Biochemist: What is the target, and where does the binder sit?

The target sequence: MDTHATDRNNVSPIVAEVIQGLHEFQMVLVDSAGKVTDTDVAQQLFSLAHQHGEVERQLRLMSHTIAQDPPTQPSPFLNQIYSLGARLRRFGDFSNSQHLLCEIIQNEDRMIRRFRMLIEQITDIKWRRRLARQLDHLLEVRERLCRFGKCTAPRDGRTSTMPTN

The starting minibinder: DVDEEVDELERELRRIASADPINKSEFFETLAELNRLARRVRPDPDDFEEDDRIERRIYRIIARFFRELKRRQ

Predicted complex (target, then binder):
Amino acid sequence: MDTHATDRNNVSPIVAEVIQGLHEFQMVLVDSAGKVTDTDVAQQLFSLAHQHGEVERQLRLMSHTIAQDPPTQPSPFLNQIYSLGARLRRFGDFSNSQHLLCEIIQNEDRMIRRFRMLIEQITDIKWRRRLARQLDHLLEVRERLCRFGKCTAPRDGRTSTMPTN
Amino acid sequence: DVDEEVDELERELRRIASADPINKSEFFETLAELNRLARRVRPDPDDFEEDDRIERRIYRIIARFFRELKRRQ
Repeated sequence: MDTHATDRNNVSPIVAEVIQGLHEFQMVLVDSAGKVTDTDVAQQLFSLAHQHGEVERQLRLMSHTIAQDPPTQPSPFLNQIYSLGARLRRFGDFSNSQHLLCEIIQNEDRMIRRFRMLIEQITDIKWRRRLARQLDHLLEVRERLCRFGKCTAPRDGRTSTMPTN
Repeated sequence: DVDEEVDELERELRRIASADPINKSEFFETLAELNRLARRVRPDPDDFEEDDRIERRIYRIIARFFRELKRRQ
């Protein structure tokens, strides 16, 4: 971001990308929650969807992107969400929560990494604190999902992390 | 008034949960309406306490009605 921030439509590319990702993944989560047979899993998926919707709303308010369509540029991050949605519609086994939860958690970890990057760019201290609390909530829900799915950290080679500690 | 709209959706969830059998499509659509309602609440950038109250209220309703759905199974 940096060449020309004149118009209210000039949203940082990472903000626009995360808003669209939250929206799309929320829809995947709600659809999946309605299809899984395990009600405890359905509750966790719906809770995660709700949390993604809240973050999207706050980001739209922060960025003044209330009625803007997202950018149409290609995004590997967004394409992974679209691909997950397509695979679940075509091949989803909603009686076997383990595979579903592992797929959901992998995508959530990608979302969390992007959201951290976005937060690091926020200069307004009130918004940065607000969004950091949302990130903490996402991490808590992610940890509960991991315990349901018996999934641990993301697979090698795909982790962005090391450490924060 | 957000609390009145939440009251209406909670009453609808109670009606749905009282049916035998529960219509799961109607149940999840009503939960989705609660989620969309939460998205319409505008954060107060100077104090998020009211936003947090409404979010907690909606989350408790969701949790309660999932417990009901589970018990009926």

Structural biologist: It is a DUF2383 domain-containing protein from Pirellulaceae. The binder's second and third helices cover a mostly helical site, with hydrophobic Phe46 toward one end and charged Glu54, Glu56 and Arg57 toward the other. Structures and binding outcomes alike are computer predictions, not measurements.

Biochemist: What do Pro43Glu and Asp46Glu do in the opening round?

Structural biologist: Pro43, ending helix 2, rests against target Arg57 and Leu61, while loop residue Asp46 pairs with target Lys126. Predicted binding is greatly improved, making this the baseline. The binder shifts, Glu43 hydrogen-bonds to target His23, and Glu46 has no lasting partner. The His23 bond plausibly helps, though neither replacement is isolated.

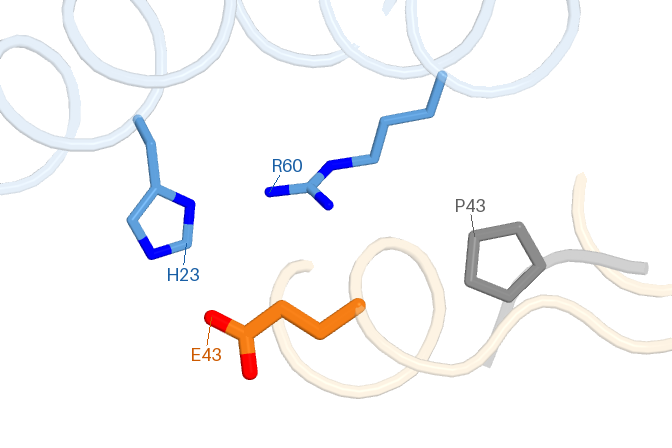
Pro43Glu near target His23 and Arg60, with the old side chain gray, the new orange and target residues blue. Each close-up shows one of several predicted models, with close polar atoms joined by dashes; the text follows the consensus of the predictions, so the two can differ.

Biochemist: And shortening that glutamate, with Glu43Asp?

Structural biologist: Glu43 holds target His23. The variant scores far below the baseline and has no reliable placement. The charge is unchanged, so reach probably matters.

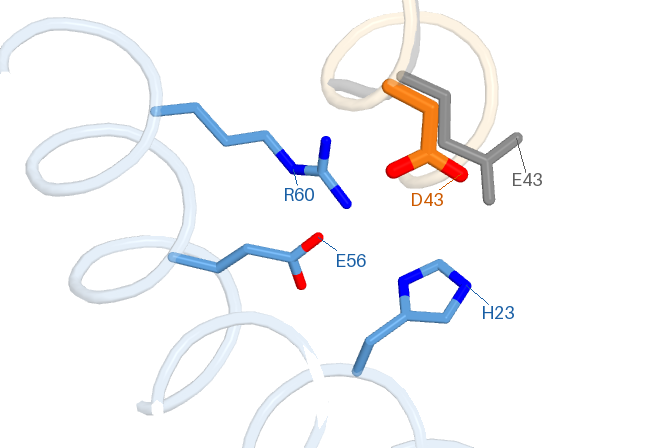
Glu43Asp beside target His23, Glu56 and Arg60.

Biochemist: What about Glu43Thr?

Structural biologist: The same His23 contact is at stake. Computed binding drops sharply, leaving the pose uncertain. Threonine can hydrogen-bond but, like aspartate, may be too short.

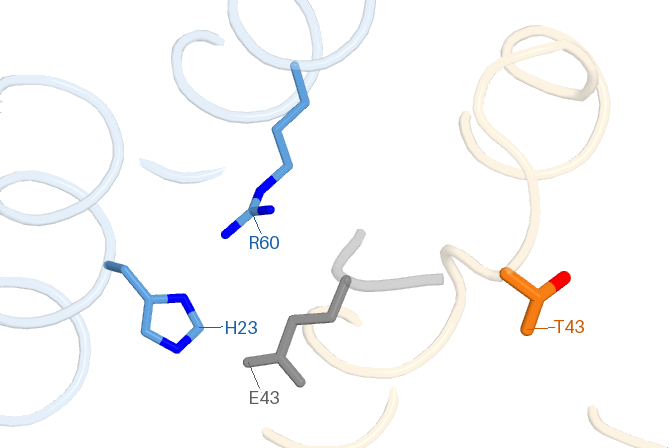
Glu43Thr with target His23 and Arg60.

Biochemist: How do Leu31Ala and Ile62Tyr fare?

Structural biologist: Both original residues, one from each helix, lean on target Phe46. The pair badly underperforms in silico, with no convincing docking. Shrinking one side chain and enlarging the other may spoil the fit around that ring.

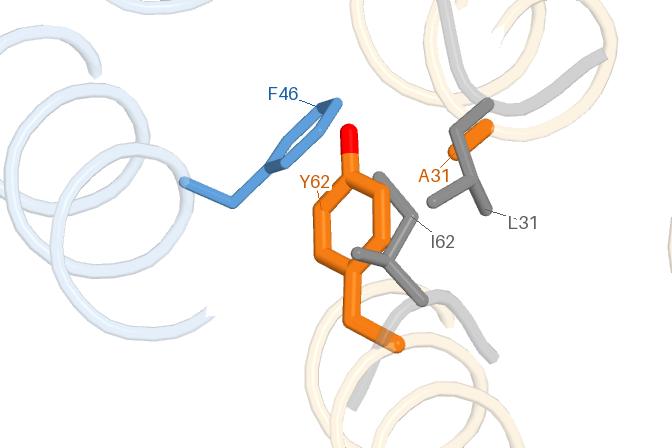
Ile62Tyr and Leu31Ala around target Phe46.

Biochemist: And Leu31Lys, Asp51Tyr, Glu55Leu and Ala63Ser together?

Structural biologist: Leu31 touches target Phe46, Glu55 forms a salt bridge with target Arg57, and the others lack steady contacts. Predicted binding is greatly reduced, and no clear pose emerges. Putting charge into hydrophobic packing or removing the bridge could be responsible.

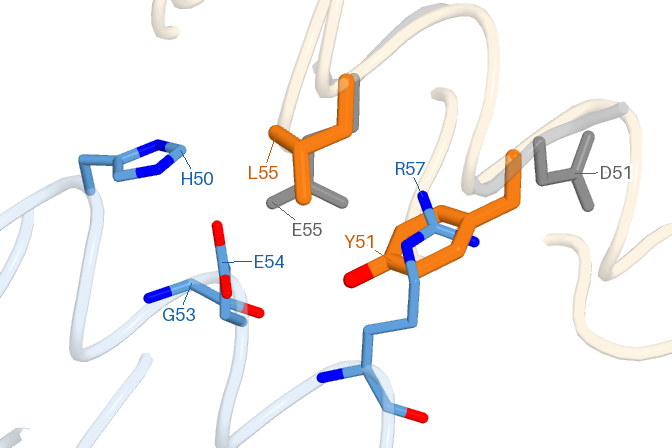
Asp51Tyr and Glu55Leu near target His50, Glu54 and Arg57.

Biochemist: What does Gln73Glu do?

Structural biologist: The binder's terminal glutamine hydrogen-bonds to target Thr39. Computed binding goes up, and the replacement is kept. Glutamate makes that bond too, so the contacts don't explain the gain.

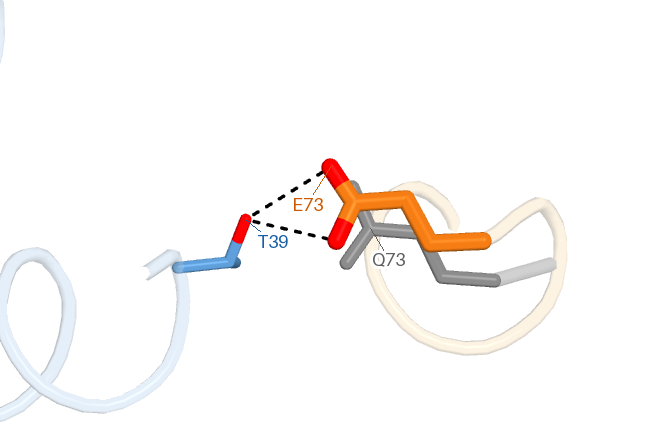
Gln73Glu beside target Thr39.

Biochemist: Next, Arg39Ala with Glu55Ser?

Structural biologist: Arg39 contacts target His23, Gln26 and Met27; Glu55 pairs with target Arg57 but lies near negatively charged Glu54. This scores above the baseline and replaces it. Ala39 nestles against Met27, Ser55 hydrogen-bonds to Glu54, and binder Lys24 gains a bond to target Thr37's backbone. Relieving charge repulsion may contribute, as may trimming the arginine.

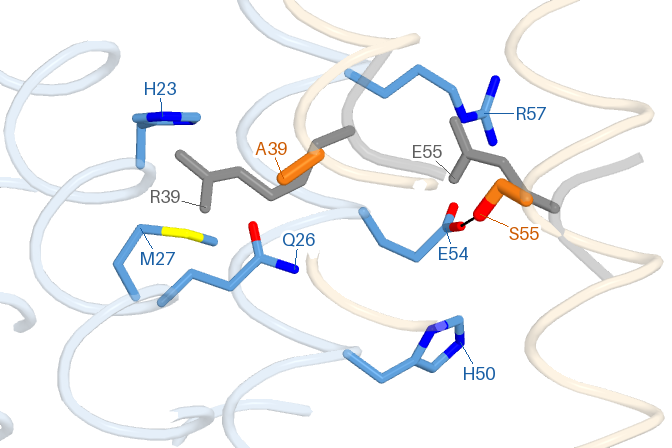
Arg39Ala and Glu55Ser with target His23, Gln26, Met27, Glu54 and Arg57.

Biochemist: What about Lys24Val, Ala39Thr, Ser55Asp and Lys70Glu?

Structural biologist: On the target, Lys24 bonds to Thr37 and Thr39, Ala39 meets Met27, Ser55 bonds to Glu54, and Lys70 engages Asp40 and Gln43. Predicted binding falls steeply, without a dependable pose. The new carboxylates might be repelled by Glu54 and Asp40.

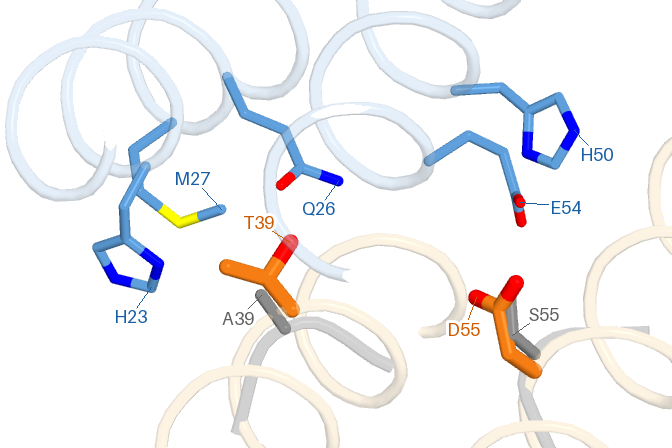
Ala39Thr and Ser55Asp near target Met27 and Glu54.

Biochemist: And Lys24Glu with Arg42Tyr?

Structural biologist: Lys24 has those threonine bonds, while Arg42 spans target Gln26, Gly53, Glu56 and Arg57. The variant scores far below the baseline. Glu24 keeps only the Thr39 bond, and Tyr42 lies against target Arg57 and Arg60 without arginine's hydrogen bonds. Lost bonds to the target's backbone may matter.

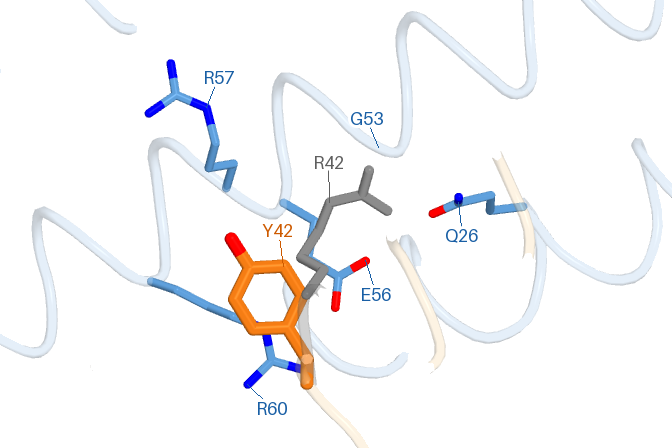
Arg42Tyr among target Gln26, Gly53, Glu56, Arg57 and Arg60.

Biochemist: How does the round with Leu31Phe and Asn35Asp go?

Structural biologist: Both originals touch target Phe46, and Asn35 also meets target Val30. Computed binding goes down markedly. Phe31 still reaches Phe46, but binder Ala32 loses it; Asp35 bonds to target Gln26 while staying against Val30. Extra bulk or charge may suit this hydrophobic patch poorly.

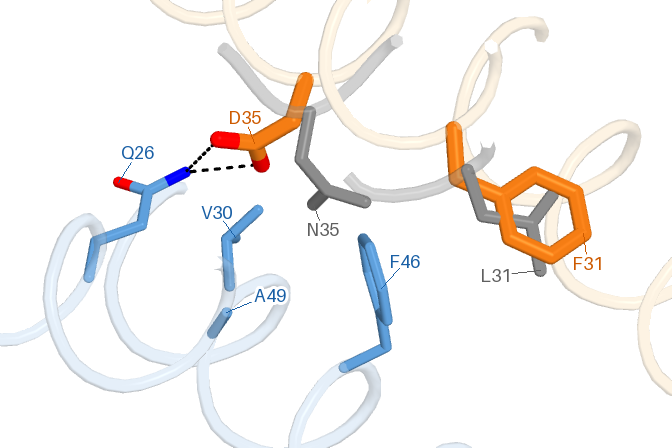
Asn35Asp and Leu31Phe with target Gln26, Val30 and Phe46.

Biochemist: What of Arg36Glu and Tyr59Phe?

Structural biologist: Arg36 covers target Val30 and pairs with Asp31; Tyr59 rests on target His50. The design heavily underperforms in silico and cannot be placed reliably. Charge reversal beside Asp31 is a likely cause, though the missing hydroxyl could matter too.

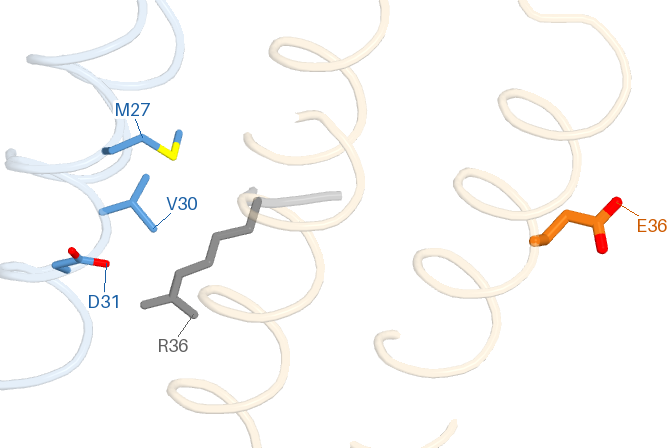
Arg36Glu near target Met27, Val30 and Asp31.

Biochemist: And Val41Ser, Arg42Asp, Pro45Gly and Asp51Asn?

Structural biologist: Arg42 and Asp51 both lie against target Arg57; Val41 and Pro45 have no stable target partners. Predicted binding is improved, and all four carry forward. Asp42 forms a salt bridge with Arg57 despite nearby target Glu56, and binder Ser55 now bonds to Arg57 too. Asn51 only grazes it, while Ser41 and Gly45 stay unengaged. Better charge matching around Arg57 may explain the group's gain.

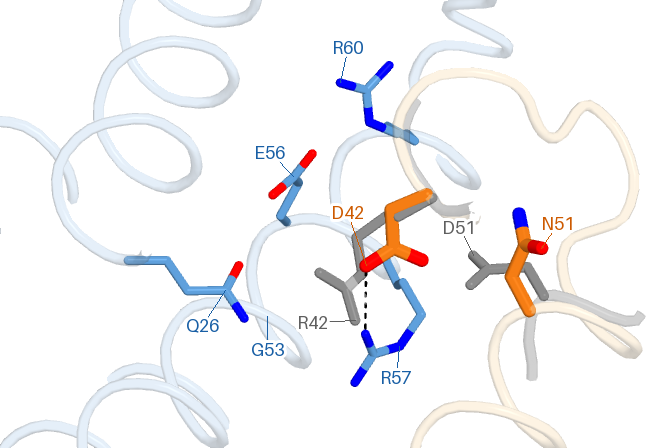
Arg42Asp and Asp51Asn near target Glu56 and Arg57.

Biochemist: What happens with Asn35His?

Structural biologist: Asn35 sits against target Val30. Predicted binding is essentially unchanged, so the baseline stays. Histidine adds contacts with target Gln26 and Ala49, perhaps offset by packing lost at binder Arg36 and Ala39.

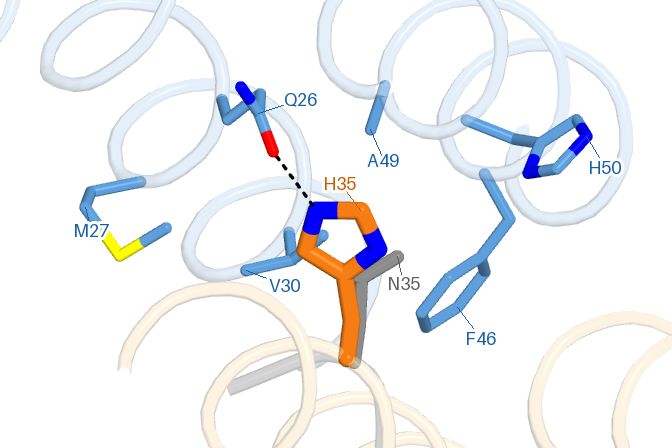
Asn35His among target Gln26, Val30 and Ala49.

Biochemist: And Glu46Asp with Tyr59Gln?

Structural biologist: Glu46 has no regular partner, while Tyr59 lies on target His50. Computed binding goes far down. Gln59 scarcely reaches His50, the binder shifts, and its Lys24 loses both threonine bonds. The aromatic ring may help hold the binder in position.

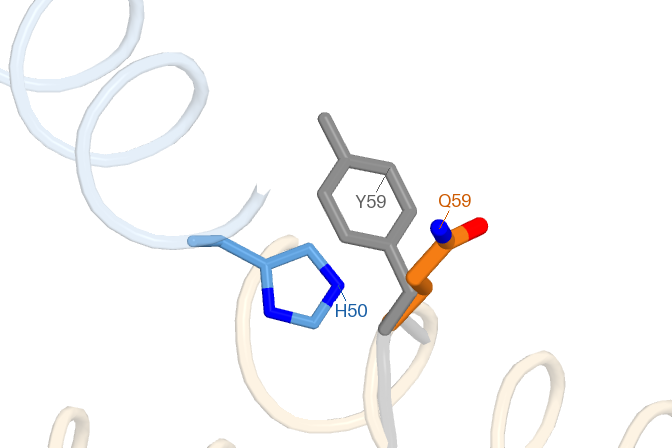
Tyr59Gln beside target His50.

Biochemist: What about Glu43Ser and Phe66Gln?

Structural biologist: Glu43 bonds to target His23, and Phe66 fits among target Thr39, Ala42, Gln43 and Phe46. This scores far below the baseline, with no trustworthy pose. Anchors at both ends of the interface are probably weakened.

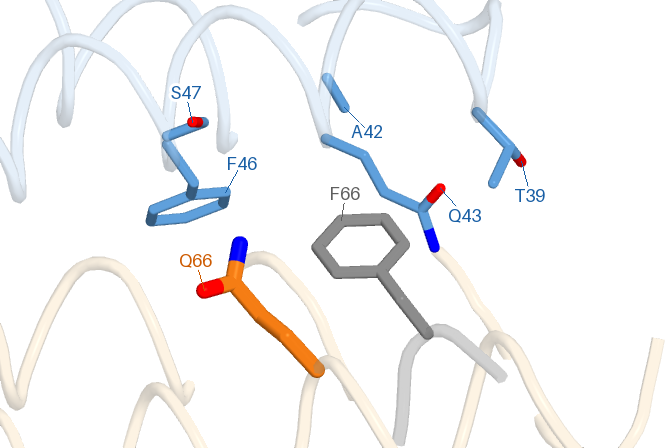
Phe66Gln with target Thr39, Ala42, Gln43 and Phe46.

Biochemist: And Phe48Trp with Lys70Ala?

Structural biologist: Phe48 presses against target Arg57 and Leu61; Lys70 holds target Asp40 and Gln43. Predicted binding is sharply reduced, and the placement is unresolved. Tryptophan may be too bulky, and alanine cannot supply lysine's salt bridge.

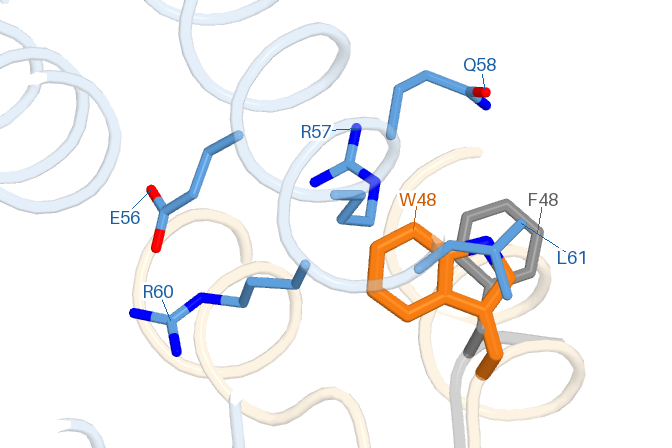
Phe48Trp near target Arg57 and Leu61.

Biochemist: How do Ala39Leu and Phe66Leu compare?

Structural biologist: Ala39 touches target Met27, and Phe66 fills its niche beside target Phe46. The pair underperforms the baseline in silico. Leu39 adds target His23 and Gln26, but Leu66 loses target Thr39 and Ala42. The lost aromatic coverage may outweigh the added packing.

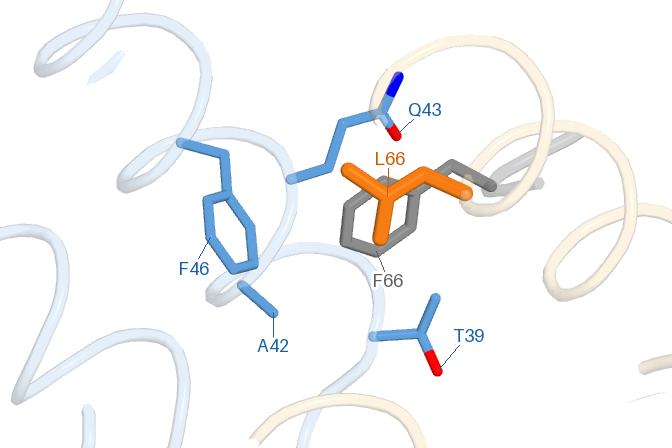
Phe66Leu among target Thr39, Ala42, Gln43 and Phe46.

Biochemist: Which design comes out best?

Structural biologist: The one from round twelve, which scores far above the start. It carries Arg39Ala, Val41Ser, Arg42Asp, Pro43Glu, Pro45Gly, Asp46Glu, Asp51Asn, Glu55Ser and Gln73Glu.

Its sequence: DVDEEVDELERELRRIASADPINKSEFFETLAELNRLAARSDEDGEDFEENDRISRRIYRIIARFFRELKRRE

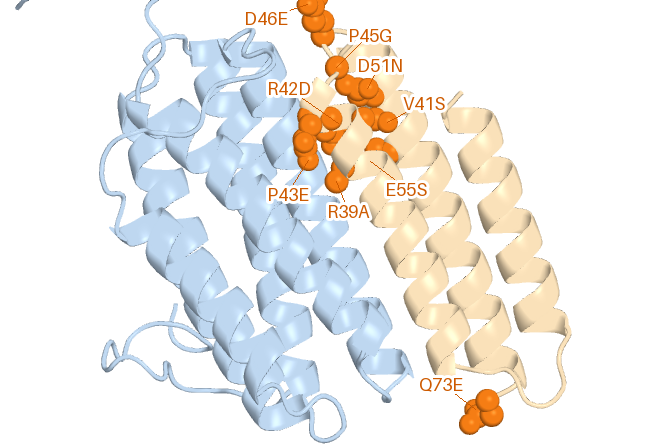
The final complex, with the target pale blue, the binder pale orange and side chains differing from the start as orange spheres.

Biochemist: So what does this target want from a binder?

Structural biologist: The predictions favor a hydrophobic center: binder Leu31, Ala32, Ile62 and Phe66 around target Phe46, with binder Phe28 alongside. Farther along, they favor aromatic Tyr59 on target His50 and Phe48 against target Arg57 and Leu61. The clearest single preference is Glu43, long enough to reach target His23. Binder Arg36 and Lys70 complement target Asp31 and Asp40, and Lys24 donates a bond to the target's backbone. Acidic Asp42 and small, neutral Ser55 appear to suit target Arg57, and compact Ala39 fits target Met27.

They disfavor shortening binder residue 43 and, less certainly because those replacements come in groups, resizing or charging the hydrophobic center, removing aromatic rings, or facing the target's carboxylates with more acid.